# Editing a nanobody against a Flavobacterium META domain protein

The target is a META domain protein from Flavobacterium.

Target sequence: MKKMNLLVVFIVLTLTACNATKNTTNSSNSLQGDWVLTYISGPRIAFEGLYPNEKPTIKFDVASKKVFGKNSCNNYSGMLNIDGNKISFKESKMAVTMMACPGNGESVYMDMLEKVDSYAVSEDGKELIMTGNGVRLLRFEKK

Starting nanobody, numbered sequentially rather than by an antibody scheme: DVQLQASGGGSVQAGGSLRLSCVASQNLSSFVEVGWYRQVPGSQRERVALILVGWTKYAGSVEGRFTISRDNAKNSIYLQMNNLKPEDSAVYYCRAYNGQPYWGQGTQVTVSS

Backbone model:
């Protein structure tokens, strides 16, 4: 009788822990996955002129706290730093490959990431907006 | 808890105009996405217009005729509907999203030919 009560209590505790984890994970899972840049603030050059071939990408692995991508030319990776709707790339310790690349598209992208302080994902999960100091800086679409 | 109150519906002839209003009980500036949806009986609600962090988007069927706007000082979202057509007849709902969705009650728009 006490052994069966212990098994029931164990199952209930396991379910409670899973529910709490799922609720917290669901709040942050909207960022998870692969994204392609569709808008960048700043330069007078149109987006298609800045990125005529390869568009910057960003991939989030929220569980492992990692960020990856292509800055239009080079690959980059680093630590993901998020807290609620806040995000920062200043402390990401980005590792970037070192291919020689024409134009300034990669530096414009990497510099803009460092200005970001917050993010929002659309309700349908298909668009990711990054802002800095109240200014819209980057927009991505889900791959 | 956020409450949205939609108003401004009514009956108009084709080619006419209406302006829908939606007033929020709390500050709208914290909302990632605000918008208008419509529903014809027996169908799913469809998105008509939205503002996503300052970008506006429209269903193809209303682009050029409808204009969404917001006034954060009045905690209000608007839909200006011009050149109305009978197929625009529906119940219109405002929606706001800040990580979870909030709906207003519907306001009926009826466009007669």

All structures and binding effects here are computed, and none was measured.

## Step 1: L52H

L52H is predicted to bind much worse than the starting design. The binder's L52, in CDR2, packs against target S122, E127 and I129. With histidine there, no reliable complex emerges, so its contacts are unknown. A rigid, polar ring may be a poor substitute for leucine beside the hydrophobic I129.

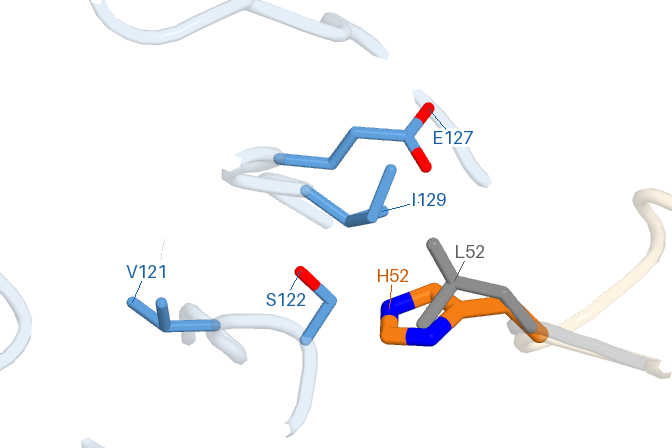
L52H overlaid on the starting pose near target S122, E127 and I129, with the old side chain gray, the new one orange and target residues blue. Throughout, dashed lines are the polar contacts of just the one model drawn; the text counts only contacts that most of the models share.

## Step 2: V32M/V53Y/K57N

The calculation strongly disfavors V32M/V53Y/K57N. Originally, binder V32 in CDR1 rests on target A120. In CDR2, V53 lies against target I129 and R136, with a backbone hydrogen bond to the latter, and K57 forms a salt bridge with target E127. The variant has no dependable pose. Crowding from two larger side chains or the lost charge could be responsible.

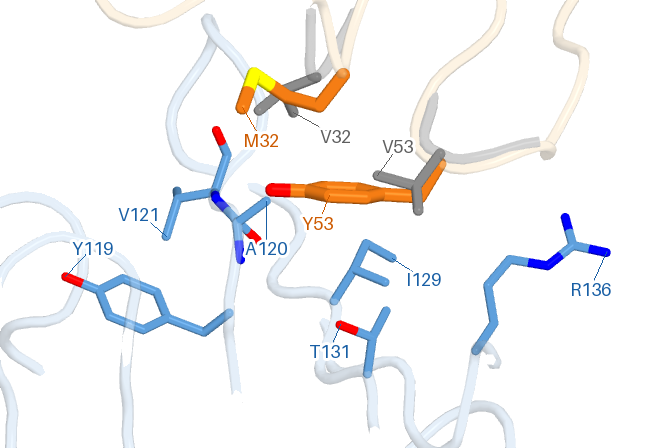
V53Y and V32M overlaid on the starting pose near target A120, I129 and R136.

## Step 3: V53L/W55M/Y97L

Predicted binding falls sharply with V53L/W55M/Y97L. The binder's W55, in CDR2, spreads across target Y39, I129, R136 and R139, while Y97 in CDR3 leans on target E123. Both aromatic rings go while V53 grows, and the binder cannot be placed with confidence. Losing broad packing surfaces is a plausible cause, though these edits cannot be separated.

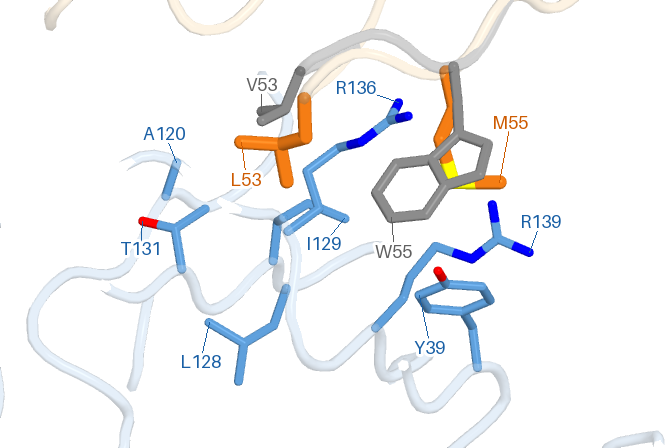
W55M and V53L overlaid on the starting pose near target Y39, I129, R136 and R139.

## Step 4: G54N/W55L/R95S

G54N/W55L/R95S is also heavily disfavored. In the starting design, the backbone of binder G54 hydrogen-bonds to target R136, and R95 in CDR3 pairs with target E123. Serine cannot supply that salt bridge, leucine covers less surface than tryptophan, and asparagine restricts a backbone more than glycine does. Any of these might explain why the pose becomes uncertain.

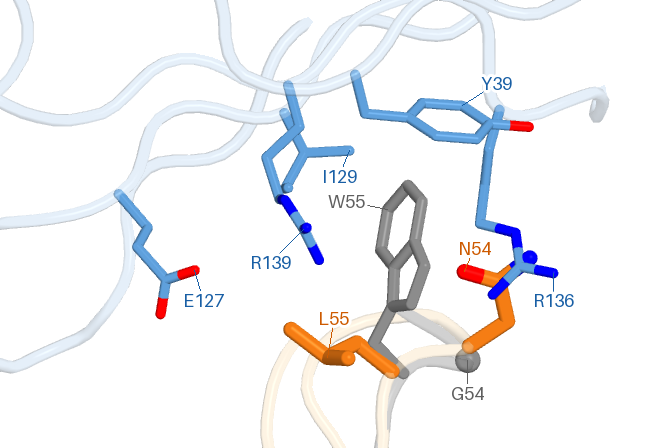
W55L and G54N overlaid on the starting pose near target I129, R136 and R139.

## Step 5: E33T

With E33T alone, the nanobody is predicted to bind far worse. Binder E33, in CDR1, sits close to the negative charge of target E123, so removing it might look helpful. However, it also hydrogen-bonds to the backbone of E123. The threonine variant yields no trustworthy pose, which suggests that this bond outweighs the repulsion.

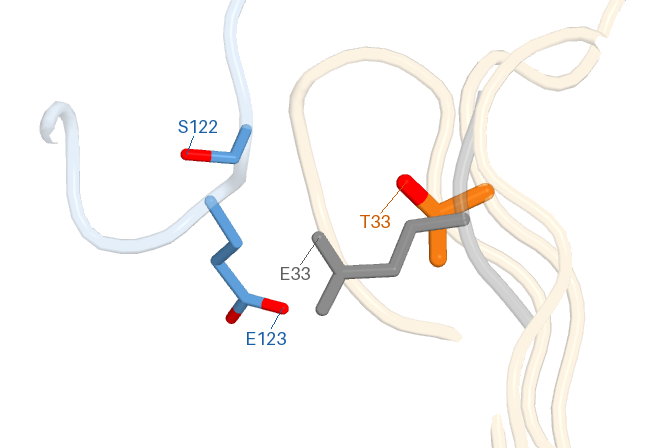
E33T beside target S122 and E123.

## Step 6: L52Y/G54E/K57N

The calculation disfavors L52Y/G54E/K57N by a wide margin. Glutamate at binder position 54 could in principle pair with target R136, but no well-defined complex appears to support that. The same variant puts a bulky ring where L52 meets target I129 and removes the salt bridge from K57 to target E127, either of which could be costly.

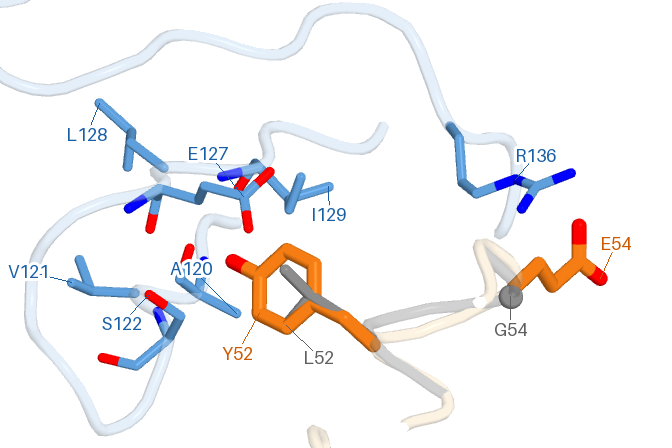
L52Y and G54E overlaid on the starting pose near target S122, E127, I129 and R136.

## Step 7: E33L/V53I/R95K

E33L/V53I/R95K is predicted to bind much worse. Two edits are conservative: isoleucine keeps the branching of binder V53, and lysine keeps the charge that R95 offers target E123. Leucine, though, has no side-chain group to hydrogen-bond with the E123 backbone. The unresolved pose echoes step 5, without proving that E33L is the cause.

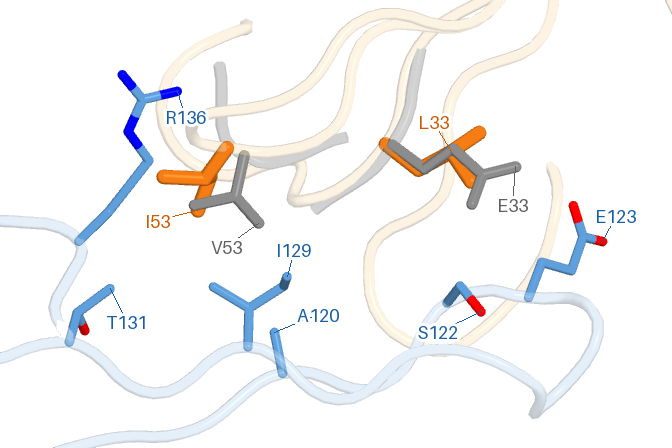
V53I and E33L overlaid on the starting pose near target E123, I129 and R136.

## Step 8: L52W/V53D/K57F

A large predicted loss follows L52W/V53D/K57F. These CDR2 edits enlarge L52, put a charge where V53 touches target I129, and remove the lysine paired with target E127. Aspartate might attract target R136, but the modelled placement is too uncertain to tell.

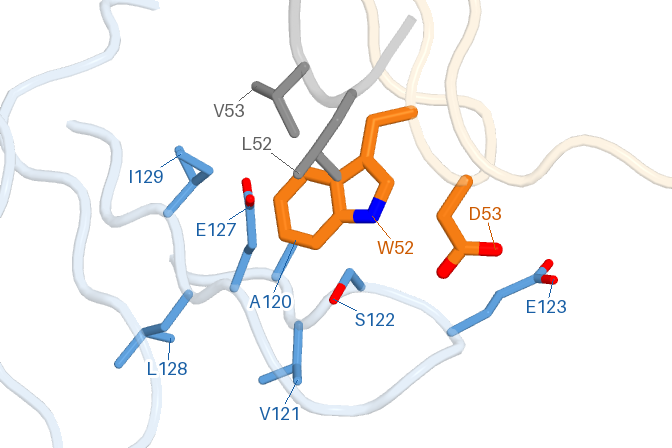
L52W and V53D near target S122, E127 and I129.

## Step 9: E33L/K57R/Y97F

E33L/K57R/Y97F is strongly disfavored and leaves no convincing pose. Binder R57 retains a positive charge for target E127, and F97 retains a ring for target E123. As the most drastic edit, E33L is again the natural suspect, although the other two are not tested alone. The starting nanobody is still the best design so far.

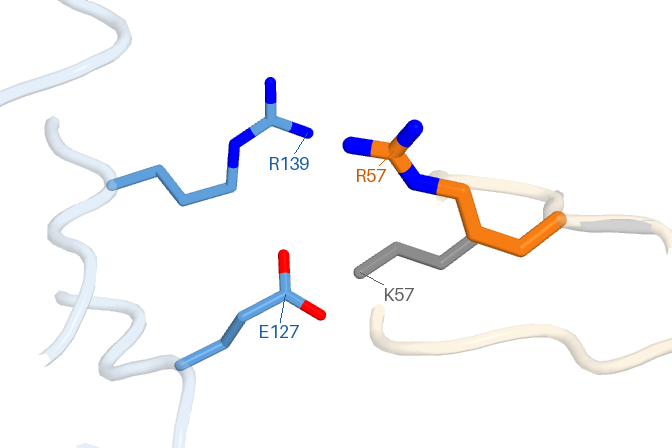
K57R overlaid on the starting pose near target E127 and R139.

## Step 10: V32P

V32P is predicted to bind far better and becomes the best design so far. Proline rests on target A120, just as valine did. Elsewhere, binder W55 gains packing against target E127 and loses it against Y39 and R136, while binder V53 also stops packing on R136.

These shifts do not obviously explain so large a gain. One possibility is that proline, whose ring restricts backbone rotation, holds CDR1 in a suitable shape next to E33.

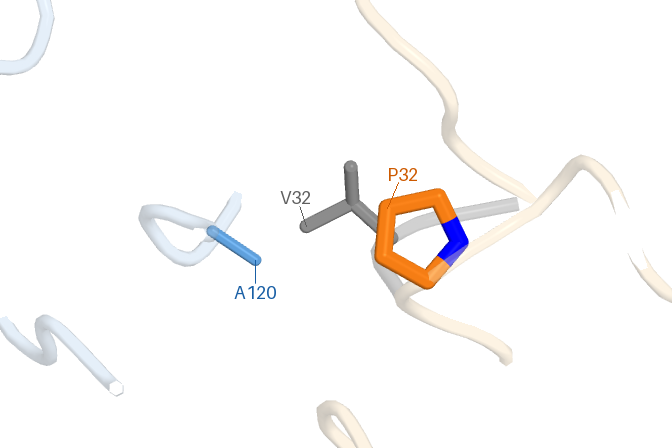
V32P beside target A120, with the old binder overlaid on the new pose.

## Step 11: P32T/L52F/Y97L

Against the V32P design, P32T/L52F/Y97L is heavily disfavored, and its pose is unreliable. It gives up the proline on target A120 and the binder's aromatic ring on target E123, and tries another ring at position 52. Every ring placed there has accompanied a large predicted loss, hinting that the site by target I129 suits leucine's size and shape.

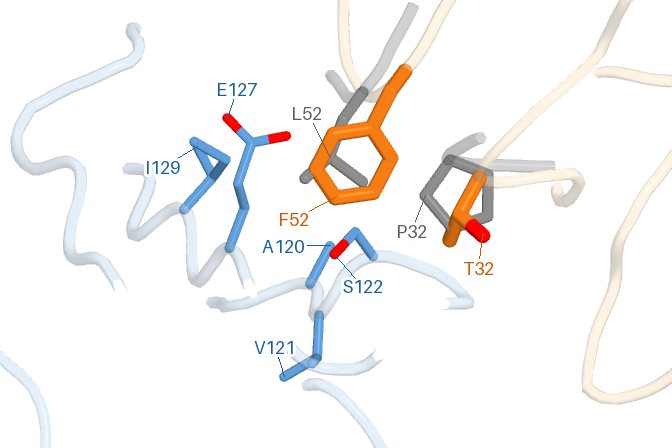
L52F and P32T near target A120, S122, E127 and I129.

## Step 12: W55Q

W55Q makes predicted binding much worse. In the best design so far, binder W55 lies against target E127, I129 and R139, and with glutamine no credible complex is found. This single edit shows that the position matters in the calculation. A broad indole ring can probably cover both isoleucine and the aliphatic stems of the charged residues in a way that a slim, polar side chain cannot.

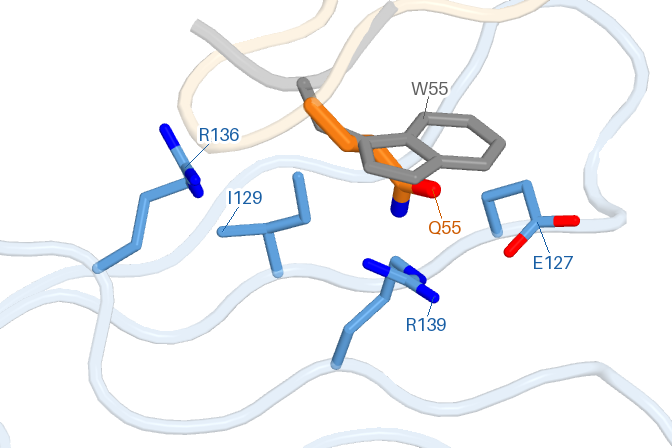
W55Q overlaid on the earlier pose near target E127, I129 and R139.

## Step 13: L28I/S30G/P101G

The calculation favors L28I/S30G/P101G, so all three edits are carried forward alongside V32P. Binder positions 28 and 30, in CDR1, have no lasting target contact before or after, and position 101 in CDR3 only grazes target E123 either way. Meanwhile, the binder's framework R47 gains a salt bridge to target E127, and V53 loses its packing on target I129.

The benefit therefore seems indirect, perhaps because the glycines let the loops settle differently. No single edit can be credited.

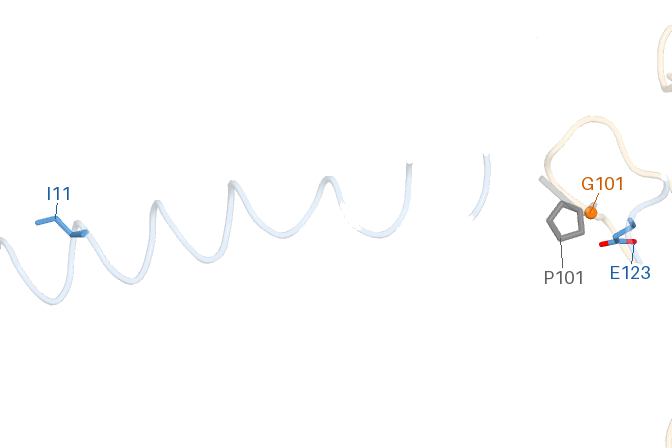
P101G with target I11 and E123.

## Step 14: V53G/W55F/G101P

V53G/W55F/G101P is predicted to bind far worse than the step 13 design, with no firm pose. Binder V53 now contributes a backbone hydrogen bond to target R136, which glycine could keep, though it may loosen CDR2. Phenylalanine offers less surface than W55 to target E127, I129 and R139, and G101P reverses one of the previous edits. Their separate effects are unknown.

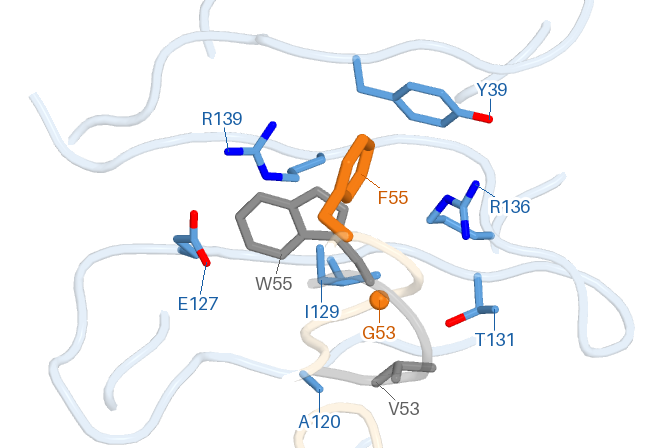
W55F and V53G near target E127, I129, R136 and R139.

## Step 15: G54N

G54N is disfavored, though less severely. Binder G54 only brushes target R136 at this stage, whereas N54 makes a backbone hydrogen bond to it, and W55 regains packing on it. In exchange, binder V53 loses its own backbone bond to R136. The contacts alone do not explain the decline, but the loop may prefer a conformation that glycine adopts more easily.

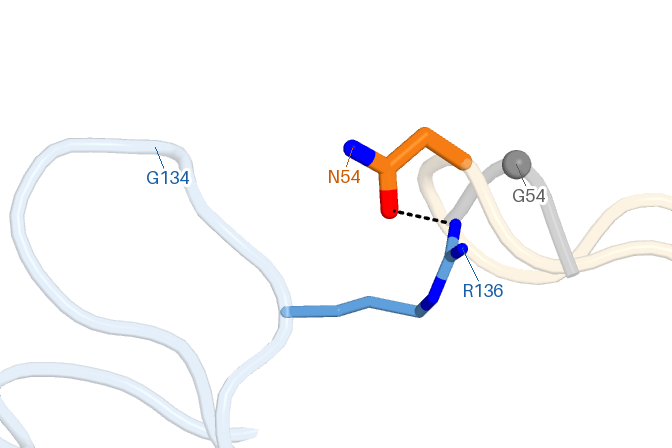
G54N beside target G134 and R136.

## Step 16: W55F/K57D/G101P

Predicted binding drops steeply with W55F/K57D/G101P, and the binder's placement is again uncertain. In the best design so far, binder K57 packs against target E127 and forms salt bridges with both E127 and E141. Aspartate would probably repel that pair, although the smaller ring at 55 and the restored proline may also contribute.

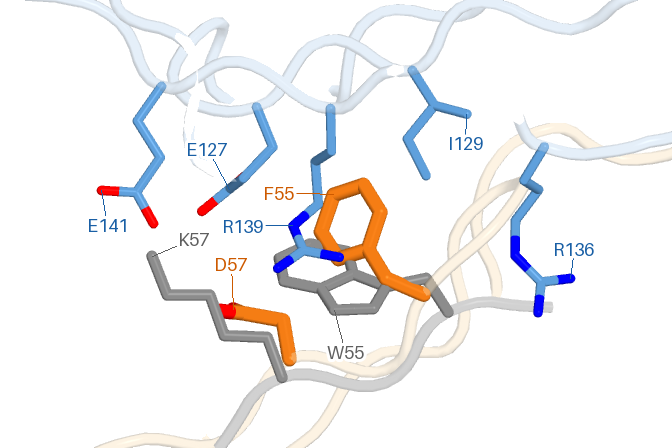
W55F and K57D overlaid on the earlier pose near target E127, I129, R139 and E141.

## What the predictions favor

The best design overall comes from step 13 and carries L28I/S30G/V32P/P101G. It is predicted to bind far better than the start, with a confidently modelled interface.

Final sequence: DVQLQASGGGSVQAGGSLRLSCVASQNISGFPEVGWYRQVPGSQRERVALILVGWTKYAGSVEGRFTISRDNAKNSIYLQMNNLKPEDSAVYYCRAYNGQGYWGQGTQVTVSS

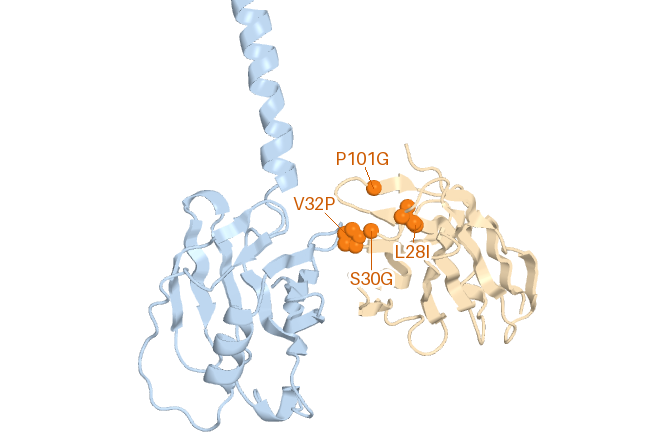
The whole final complex, with the target pale blue, the binder pale orange and side chains that differ from the start as orange spheres.

The predictions favor positive side chains facing the target's acidic residues. Binder R47 pairs with target D124 and E127, K57 with E127 and E141, and R95 with E123. Binder E33 is the exception: it packs on target S122 and hydrogen-bonds to the E123 backbone, and is worth keeping despite the nearby like charge.

Around the target's strand residue I129, the preferred packing comes from leucine at binder position 52 and tryptophan at 55. The backbone of binder V53 holds target R136, with glycine preferred next door, and binder Y97 supplies a ring against target E123. Both predicted gains come from edits that may tune loop shape: proline at 32, and I28, G30 and G101 as a group.

The clearest edits to avoid, each disfavored alone, are L52H, E33T, W55Q and, less strongly, G54N. Larger rings at 52, smaller side chains at 55 and loss of positive charge at 57 or 95 also look unfavorable, though much of that evidence comes from combined edits.